Designing a minibinder against an HTH hxlR-type protein

The binder covers a helical surface of an HTH hxlR-type domain-containing protein, where a tyrosine and a tryptophan lie among other nonpolar side chains, bordered by charged ones. The starting design is a helical minibinder of 70 residues. Every structure and binding outcome here is predicted, and none has been measured.

Target: MDDCLPSYTPLEDTGFGYTLSLINGKYKMIIMYWLYGKTVMRFNEMQRCIGNISFRTLSNTLKELERDGLIIRKEYPQIPPKVEYRLSERGQSLIPLLDMMCEWGEQNKPS

Starting binder: MEELYIVMLYTGAKKGDEEKVEKIVKWLKSLSFEEIKESLFQKGLALDDIKEGEEVYQKIKSVIEKMNKQ

Predicted complex (target, then binder):
Amino acid sequence: MDDCLPSYTPLEDTGFGYTLSLINGKYKMIIMYWLYGKTVMRFNEMQRCIGNISFRTLSNTLKELERDGLIIRKEYPQIPPKVEYRLSERGQSLIPLLDMMCEWGEQNKPS
Amino acid sequence: MEELYIVMLYTGAKKGDEEKVEKIVKWLKSLSFEEIKESLFQKGLALDDIKEGEEVYQKIKSVIEKMNKQ
């Protein structure tokens, strides 16, 4: 059965749609900026720095970022286990885009 | 969104990016300088790195002082 938009590239298949899919959500940008600035962080450190975020929300957001290749989770085999998070090269490449989005928004939003 | 800008301010200052710091300070005009200072202090405490937090604050303070000159 044909889609109602067979003559157009679906939004999710465009570069624009792809980028949107990566950065949606309240905490993704916050987490990425912390990792950009601190280079490496552990889960509890992030939770404290962000503050008003539940364990479940932070955990799920980190899983989404890892699934999308924007962060790297590394577990060290020791007791207790050490788990660290950092931006991937791909995640780091998004920082200038996020900066530009904020700049455009501030220049254009209603006062 | 205020939280995002505070994080961007902290991390921009940590990276030594004075131009970014200046932009973000302008975006945060709805906050008093004391509110910005308190938010940065709390982030330093949350990181358990009081020295880093003080260095970040001093960098931001320096940029604000430059912005306030004629």
């Amino acid at each position: 059965m044909d889609d109602c938009l067979p003559s157009y590239t679906p939004l999710e298949d465009t570069g624009f749609g792809y980028t949107l899919s990566l950065i949606n959500g309240k905490y993704k940008m916050i987490i990425m900026y912390w990792l950009y600035g601190k280079t490496v962080m552990r889960f509890n450190e992030m939770q404290r720095c962000i503050g008003n975020i539940s364990f479940r929300t932070l955990s799920n957001t980190l899983k989404e970022l890892e699934r999308d290749g924007l962060i790297i989770r590394k577990e060290y085999p020791q007791i207790p286990p050490k788990v660290e998070y950092r931006l991937s090269e791909r995640g780091q490449s998004l920082i200038p885009l996020l900066d530009m989005m904020c700049e455009w928004g501030e220049q254009n939003k209603p006062s | 969104m205020e939280e995002l800008y505070i994080v961007m301010l902290y991390t921009g200052a940590k990276k030594g990016d004075e131009e970014k710091v200046e932009k973000i300070v302008k975006w945060l005009k709805s906050l008093s300088f004391e509110e910005i200072k308190e938010s940065l202090f709390q982030k330093g405490l949350a990181l358990d790195d009081i020295k880093e937090g003080e260095e970040v604050y001093q960098k931001i303070k320096s940029v604000i002082e430059k912005m306030n000159k004629q």

Each mutant is made from, and compared with, the best design so far, called the parent. Swaps are always in the binder, and target residues are marked as such.

Mutant 1. K43 in helix 3 rests on target W34 and hydrogen-bonds to the backbone of target C49, while loop residue L45 has no lasting contact. What follows from K to R at position 43 with L to I at position 45?

Result: The modelled interface deteriorates, and the parent stays. I45 reaches target W34, but R43 only grazes target C49, and binder A46 loses its hold on target R48 and C49. Those losses may outweigh the gain in this setting, though neither swap can be blamed alone.

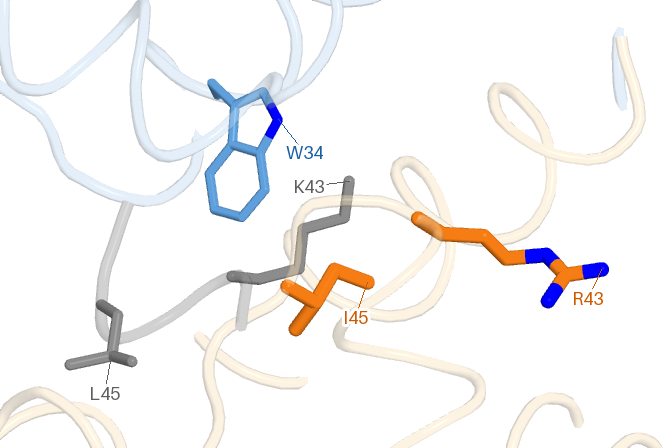
K to R at position 43 and L to I at position 45 beside target W34, with old side chains gray, new ones orange and target residues blue. Here and below, any dashes link polar atoms that lie close in one sampled model; some don't hold up in repeat predictions, and the text doesn't count them.

Mutant 2. E52 in helix 4 lies against target K38 and forms a salt bridge with it. How does E to P at position 52 fare?

Result: The mutant is less likely to bind, by the model, and is dropped. P52 has no stable contact, and binder A46 loses its hydrogen bond to target R48. Proline removes the charge and may also distort the helix and the loop before it.

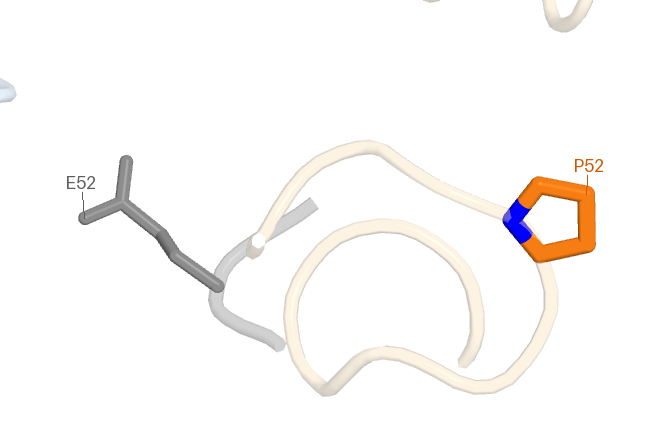
E to P at position 52, with no target residue near enough to draw.

Mutant 3. Loop residue A46 touches target R48 and C49, and its backbone hydrogen-bonds to that arginine. What does A to G at position 46 do?

Result: The modelled interface deteriorates, so alanine stays. G46 loses these contacts, and neighbouring binder L47 leaves target W34 and K38. Glycine probably makes the loop too flexible to stay seated.

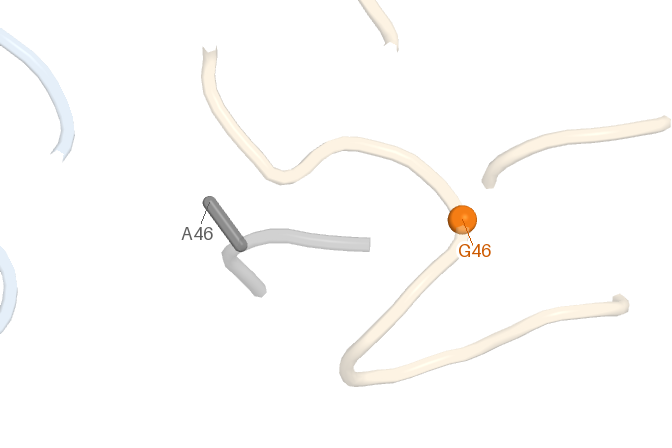
A to G at position 46, with no target residue within drawing range.

Mutant 4. Loop residue D48 forms a salt bridge with target R48, as E52 does with target K38. What happens with D to W at position 48 and E to Y at position 52?

Result: Binding becomes far less likely, by the model, and the parent stands. No reliable bound arrangement emerges. Trading both acids for bulky neutral rings plausibly costs the attraction to these basic target residues.

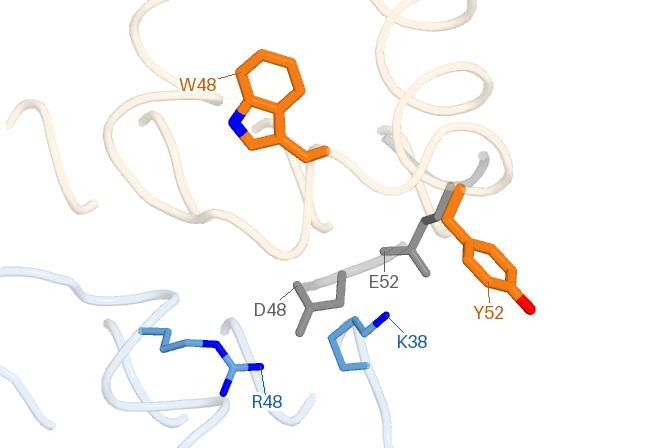
D to W at position 48 and E to Y at position 52, overlaid on the parent's pose near target K38 and R48.

Mutant 5. V7 in helix 1 sits against target Y33 and W34. What is the effect of V to D at position 7?

Result: The modelled interface deteriorates sharply, and the swap is discarded. The binder cannot be placed with confidence, probably because burying a carboxylate against aromatic rings strips away its water without supplying a countercharge.

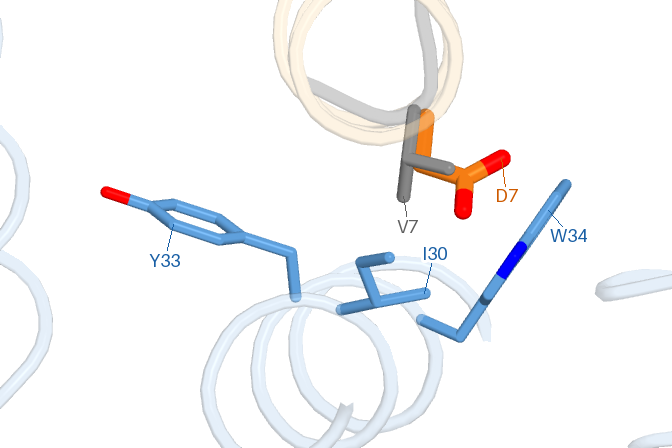
V to D at position 7, overlaid on the parent's pose near target I30, Y33 and W34.

Mutant 6. K20 in helix 2 pairs with target D99, and loop residue L47 nestles among target W34, K38, E45 and C49. What comes of K to R at position 20 with L to I at position 47?

Result: This mutant is less likely to bind, by the model, and is set aside. R20 keeps the salt bridge, but I47 makes no lasting contact. Position 47 is thus the likelier cause: isoleucine branches nearer the backbone and may not reach where leucine does.

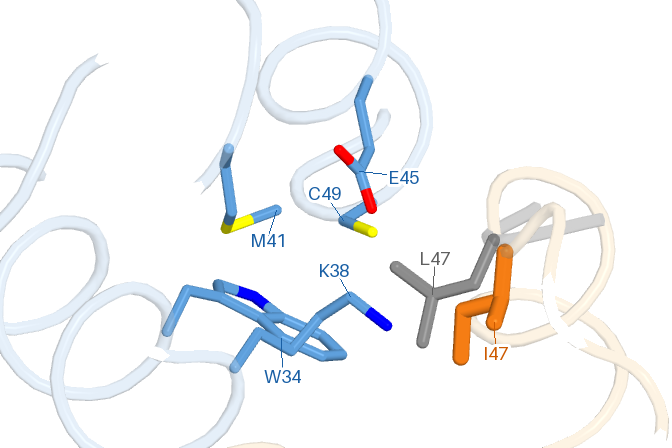
L to I at position 47, with target W34, K38, E45 and C49.

Mutant 7. K20 and D48 form salt bridges with target D99 and R48, respectively. How does the design respond to K to I at position 20 and D to W at position 48?

Result: The modelled interface deteriorates severely, and neither swap is kept. No dependable pose is found. Sharing W48 with mutant 4 casts suspicion on that tryptophan, but each mutant also removes another salt bridge.

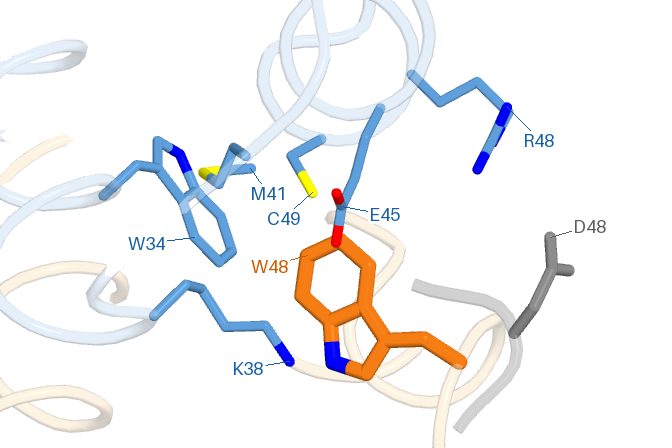
D to W at position 48, with target W34, K38, E45, R48 and C49.

Mutant 8. In helix 1, E3 brushes target I30, C49 and I50, while M8 lies on target Y33 and C102. What follows from E to D at position 3 and M to Q at position 8?

Result: By the model, binding is less likely, so the parent remains. D3 has no stable contact. Q8 touches and hydrogen-bonds to target Y33, but both it and binder Y5 lose target C102. A polar amide may suit this nonpolar patch less well than methionine.

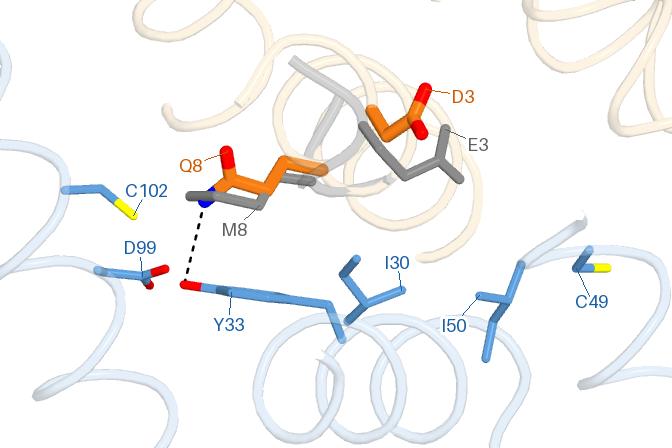
M to Q at position 8 and E to D at position 3, with target I30, Y33, I50 and C102.

Mutant 9. T11 in helix 1 contacts target W34 and G37, and K43 meets target W34 and the backbone of target C49. What do T to L at position 11 and K to M at position 43 bring?

Result: The mutant is far less likely to bind, by the model, and is dropped. Its placement is too uncertain to assign contacts. Leucine may crowd the target helix, and methionine cannot donate lysine's hydrogen bond, so either could be responsible.

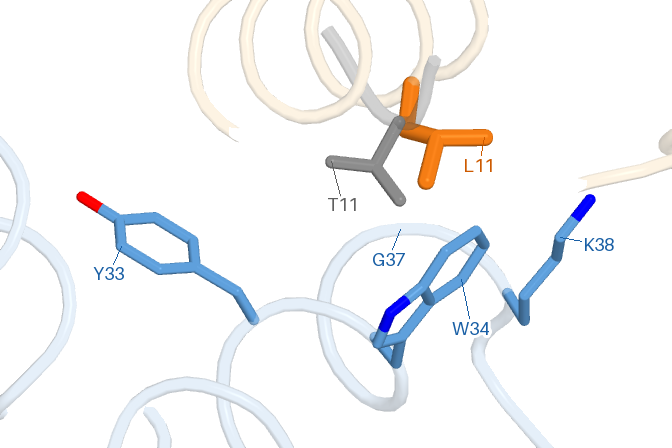
T to L at position 11, with target Y33, W34, G37 and K38.

Mutant 10. V7 touches target Y33 and W34, and T11, a helical turn along, touches target W34 and G37. What happens with V to A at position 7 and T to A at position 11?

Result: The modelled interface improves, and this mutant becomes the parent. A7 retains target W34, while A11 only skims target Y33, Y36 and G37. Binder Y10 gains target K38 and binder K43 settles against target C49, although binder Y5 loses target C102 and binder L47 loses target W34. Smaller side chains may let helix 1 sit more comfortably, but the credit belongs to the pair.

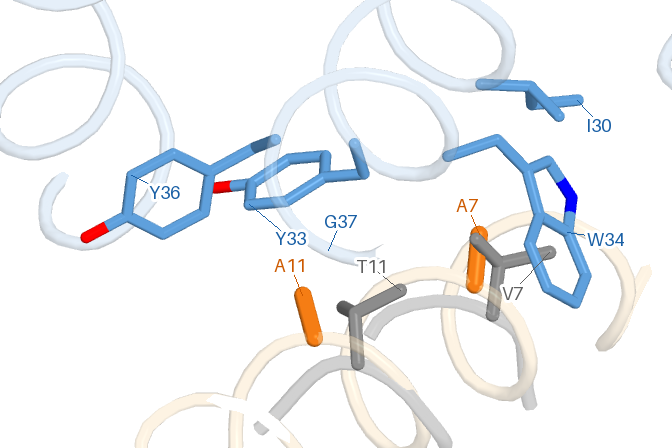
V to A at position 7 and T to A at position 11, with target Y33, W34, Y36 and G37.

Mutant 11. In this parent, E3 forms a salt bridge with target K26, and K43 lies against target W34 and C49. How do E to D at position 3 and K to R at position 43 fare?

Result: The mutant is more likely to bind, by the model, and both swaps carry forward. D3 just brushes target I30 and I50, and binder E52 loses its salt bridge. R43 keeps lysine's contacts and adds hydrogen bonds to the backbone of target C49 and I50, a plausible source of the gain. Both swaps appeared in losing mutants earlier, so their effect may depend on the alanines or on the accompanying swaps.

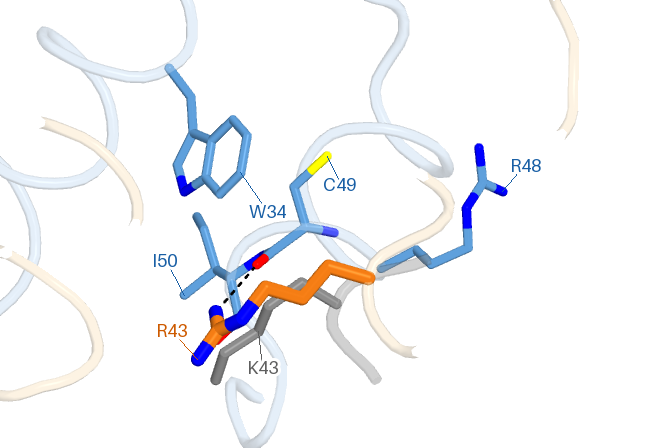
K to R at position 43, with target W34, R48, C49 and I50.

Mutant 12. A7 rests on target W34, and Q42 in helix 3 grazes target R48. What comes of A to V at position 7 with Q to E at position 42?

Result: The modelled interface deteriorates greatly, and the parent is retained. V7 touches target Y33 and W34, E42 still only grazes target R48, and binder R43 loses its hydrogen bonds to the target backbone. Valine's bulk may shift the binder enough to break them, though the new acid beside R43 could also interfere.

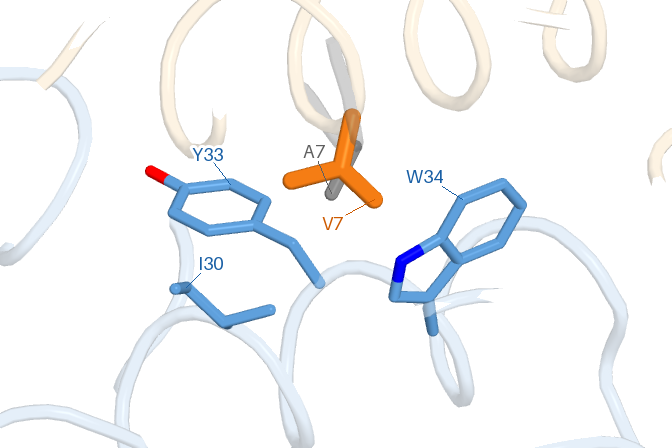
A to V at position 7, with target I30, Y33 and W34.

Mutant 13. Loop residue L45 now makes only glancing contact with target K38. What does L to I at position 45 do alone?

Result: The modelled interface improves, giving a new parent. I45 lies against target W34, and binder D48 regains its salt bridge with target R48. Isoleucine's shape appears to suit the tryptophan ring, a contact also seen in mutant 1.

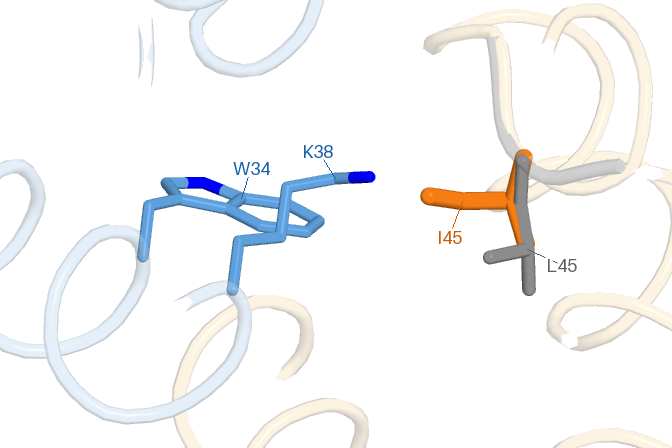
L to I at position 45, with target W34 and K38.

Mutant 14. K14 in helix 1 lightly touches target G37. What is the effect of K to T at position 14?

Result: By the model, the mutant is far less likely to bind, and lysine stays. No trustworthy pose emerges, which so light a contact does not explain. Threonine's poorer fit to a helix might contribute.

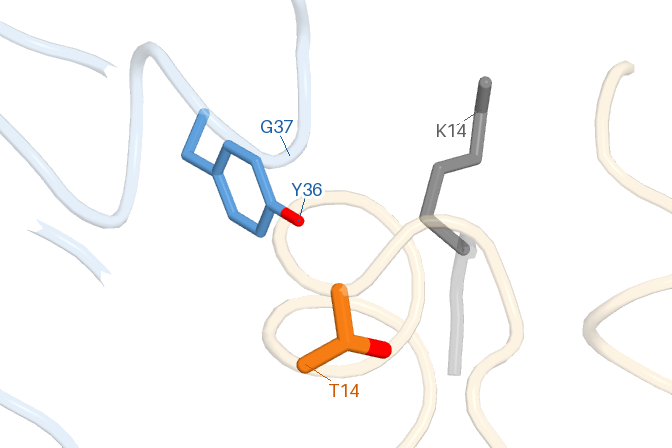
K to T at position 14, overlaid on the parent's pose near target Y36 and G37.

Mutant 15. Loop residue L31 has no regular contact with the target. What follows from L to M at position 31?

Result: The modelled interface is essentially unchanged, and the parent stays. M31 likewise has no lasting contact, so this mild swap probably matters little to the interface.

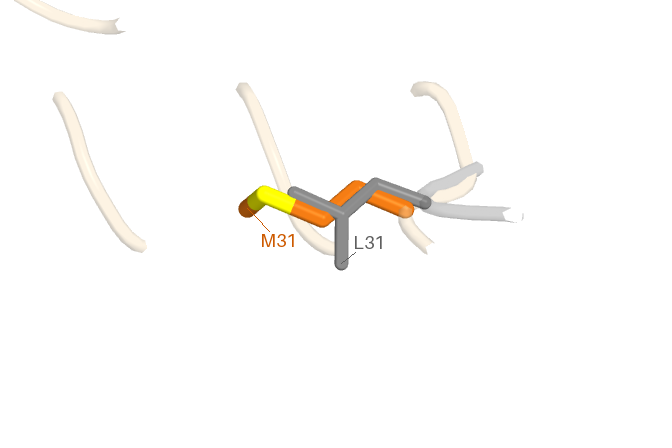
L to M at position 31, with no target residue close enough to show.

Mutant 16. Binder I50 in helix 4 has no stable partner on the target. How does I to P at position 50 fare?

Result: The mutant is about as likely to bind, by the model, and is not adopted. P50 also lacks a partner, though binder L47 gains target R48. Proline may be tolerated because it falls near the start of the helix.

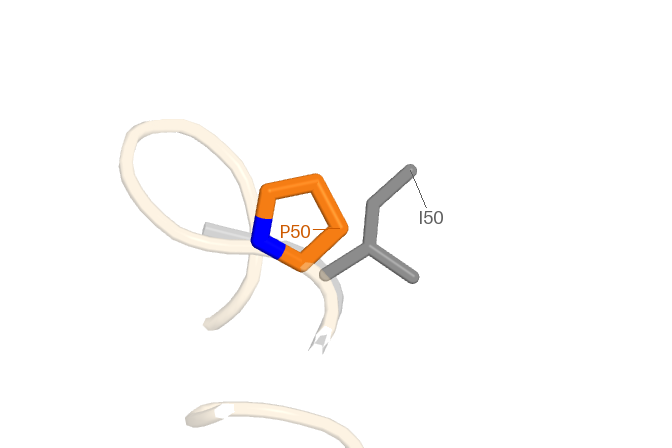
I to P at position 50, with no target residue near enough to appear.

Mutant 17. W27 in helix 2 spans target C102, E103 and E106, while E55 in helix 4 has no lasting contact. What happens with W to M at position 27 and E to I at position 55?

Result: The modelled interface deteriorates, and the parent stands. M27 keeps only target E106, and I55 finds no partner. Binder A7 and A11 gain contact around target Y33, but apparently too little to replace tryptophan's broad ring. An effect of position 55 cannot be excluded.

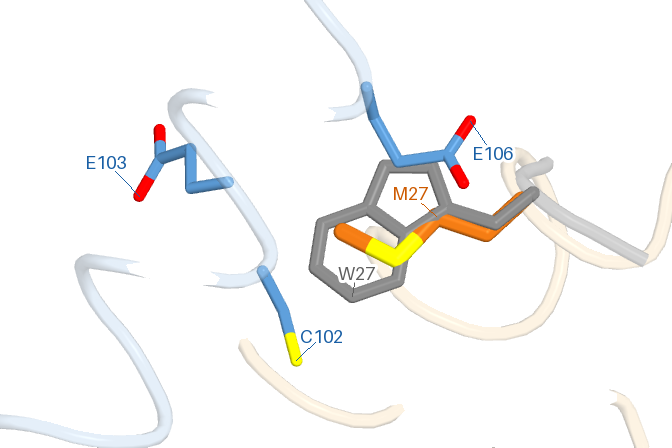
W to M at position 27, with target C102, E103 and E106.

The best design overall is mutant 13, which has a confidently predicted interface and is far more likely to bind than the start, by the model. It carries E to D at position 3, V to A at position 7, T to A at position 11, K to R at position 43 and L to I at position 45.

Final binder: MEDLYIAMLYAGAKKGDEEKVEKIVKWLKSLSFEEIKESLFQRGIALDDIKEGEEVYQKIKSVIEKMNKQ

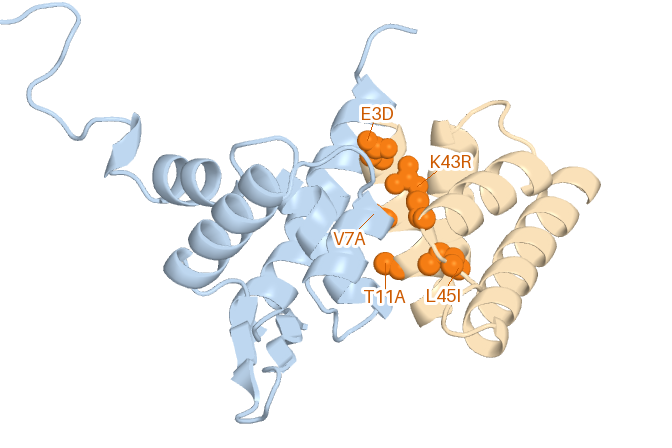
The whole final complex, with the target pale blue, the binder pale orange and side chains that differ from the start as orange spheres.

The predictions favor a binder that closely surrounds target Y33 and W34. Nonpolar L4 and M8 cover the tyrosine, while I6, A7, Y10, R43 and I45 gather around the tryptophan. Small side chains are favored as a pair at positions 7 and 11. With them in place, the preferred design has arginine at 43, donating a hydrogen bond to the target backbone, and isoleucine at 45.

On the target's other patch, the predictions favor a broad aromatic at binder position 27, with binder Y5 hydrogen-bonding to target E106. Opposite charges line the edges, where binder K20, K23 and D48 meet target D99, E103 and R48, respectively.

Single swaps argue against aspartate at 7, threonine at 14, glycine at 46 and proline at 52. Paired swaps suggest, less firmly, avoiding extra bulk at 7 and 11, a polar residue at 8, methionine at 27 or 43, isoleucine at 47 and tryptophan at 48.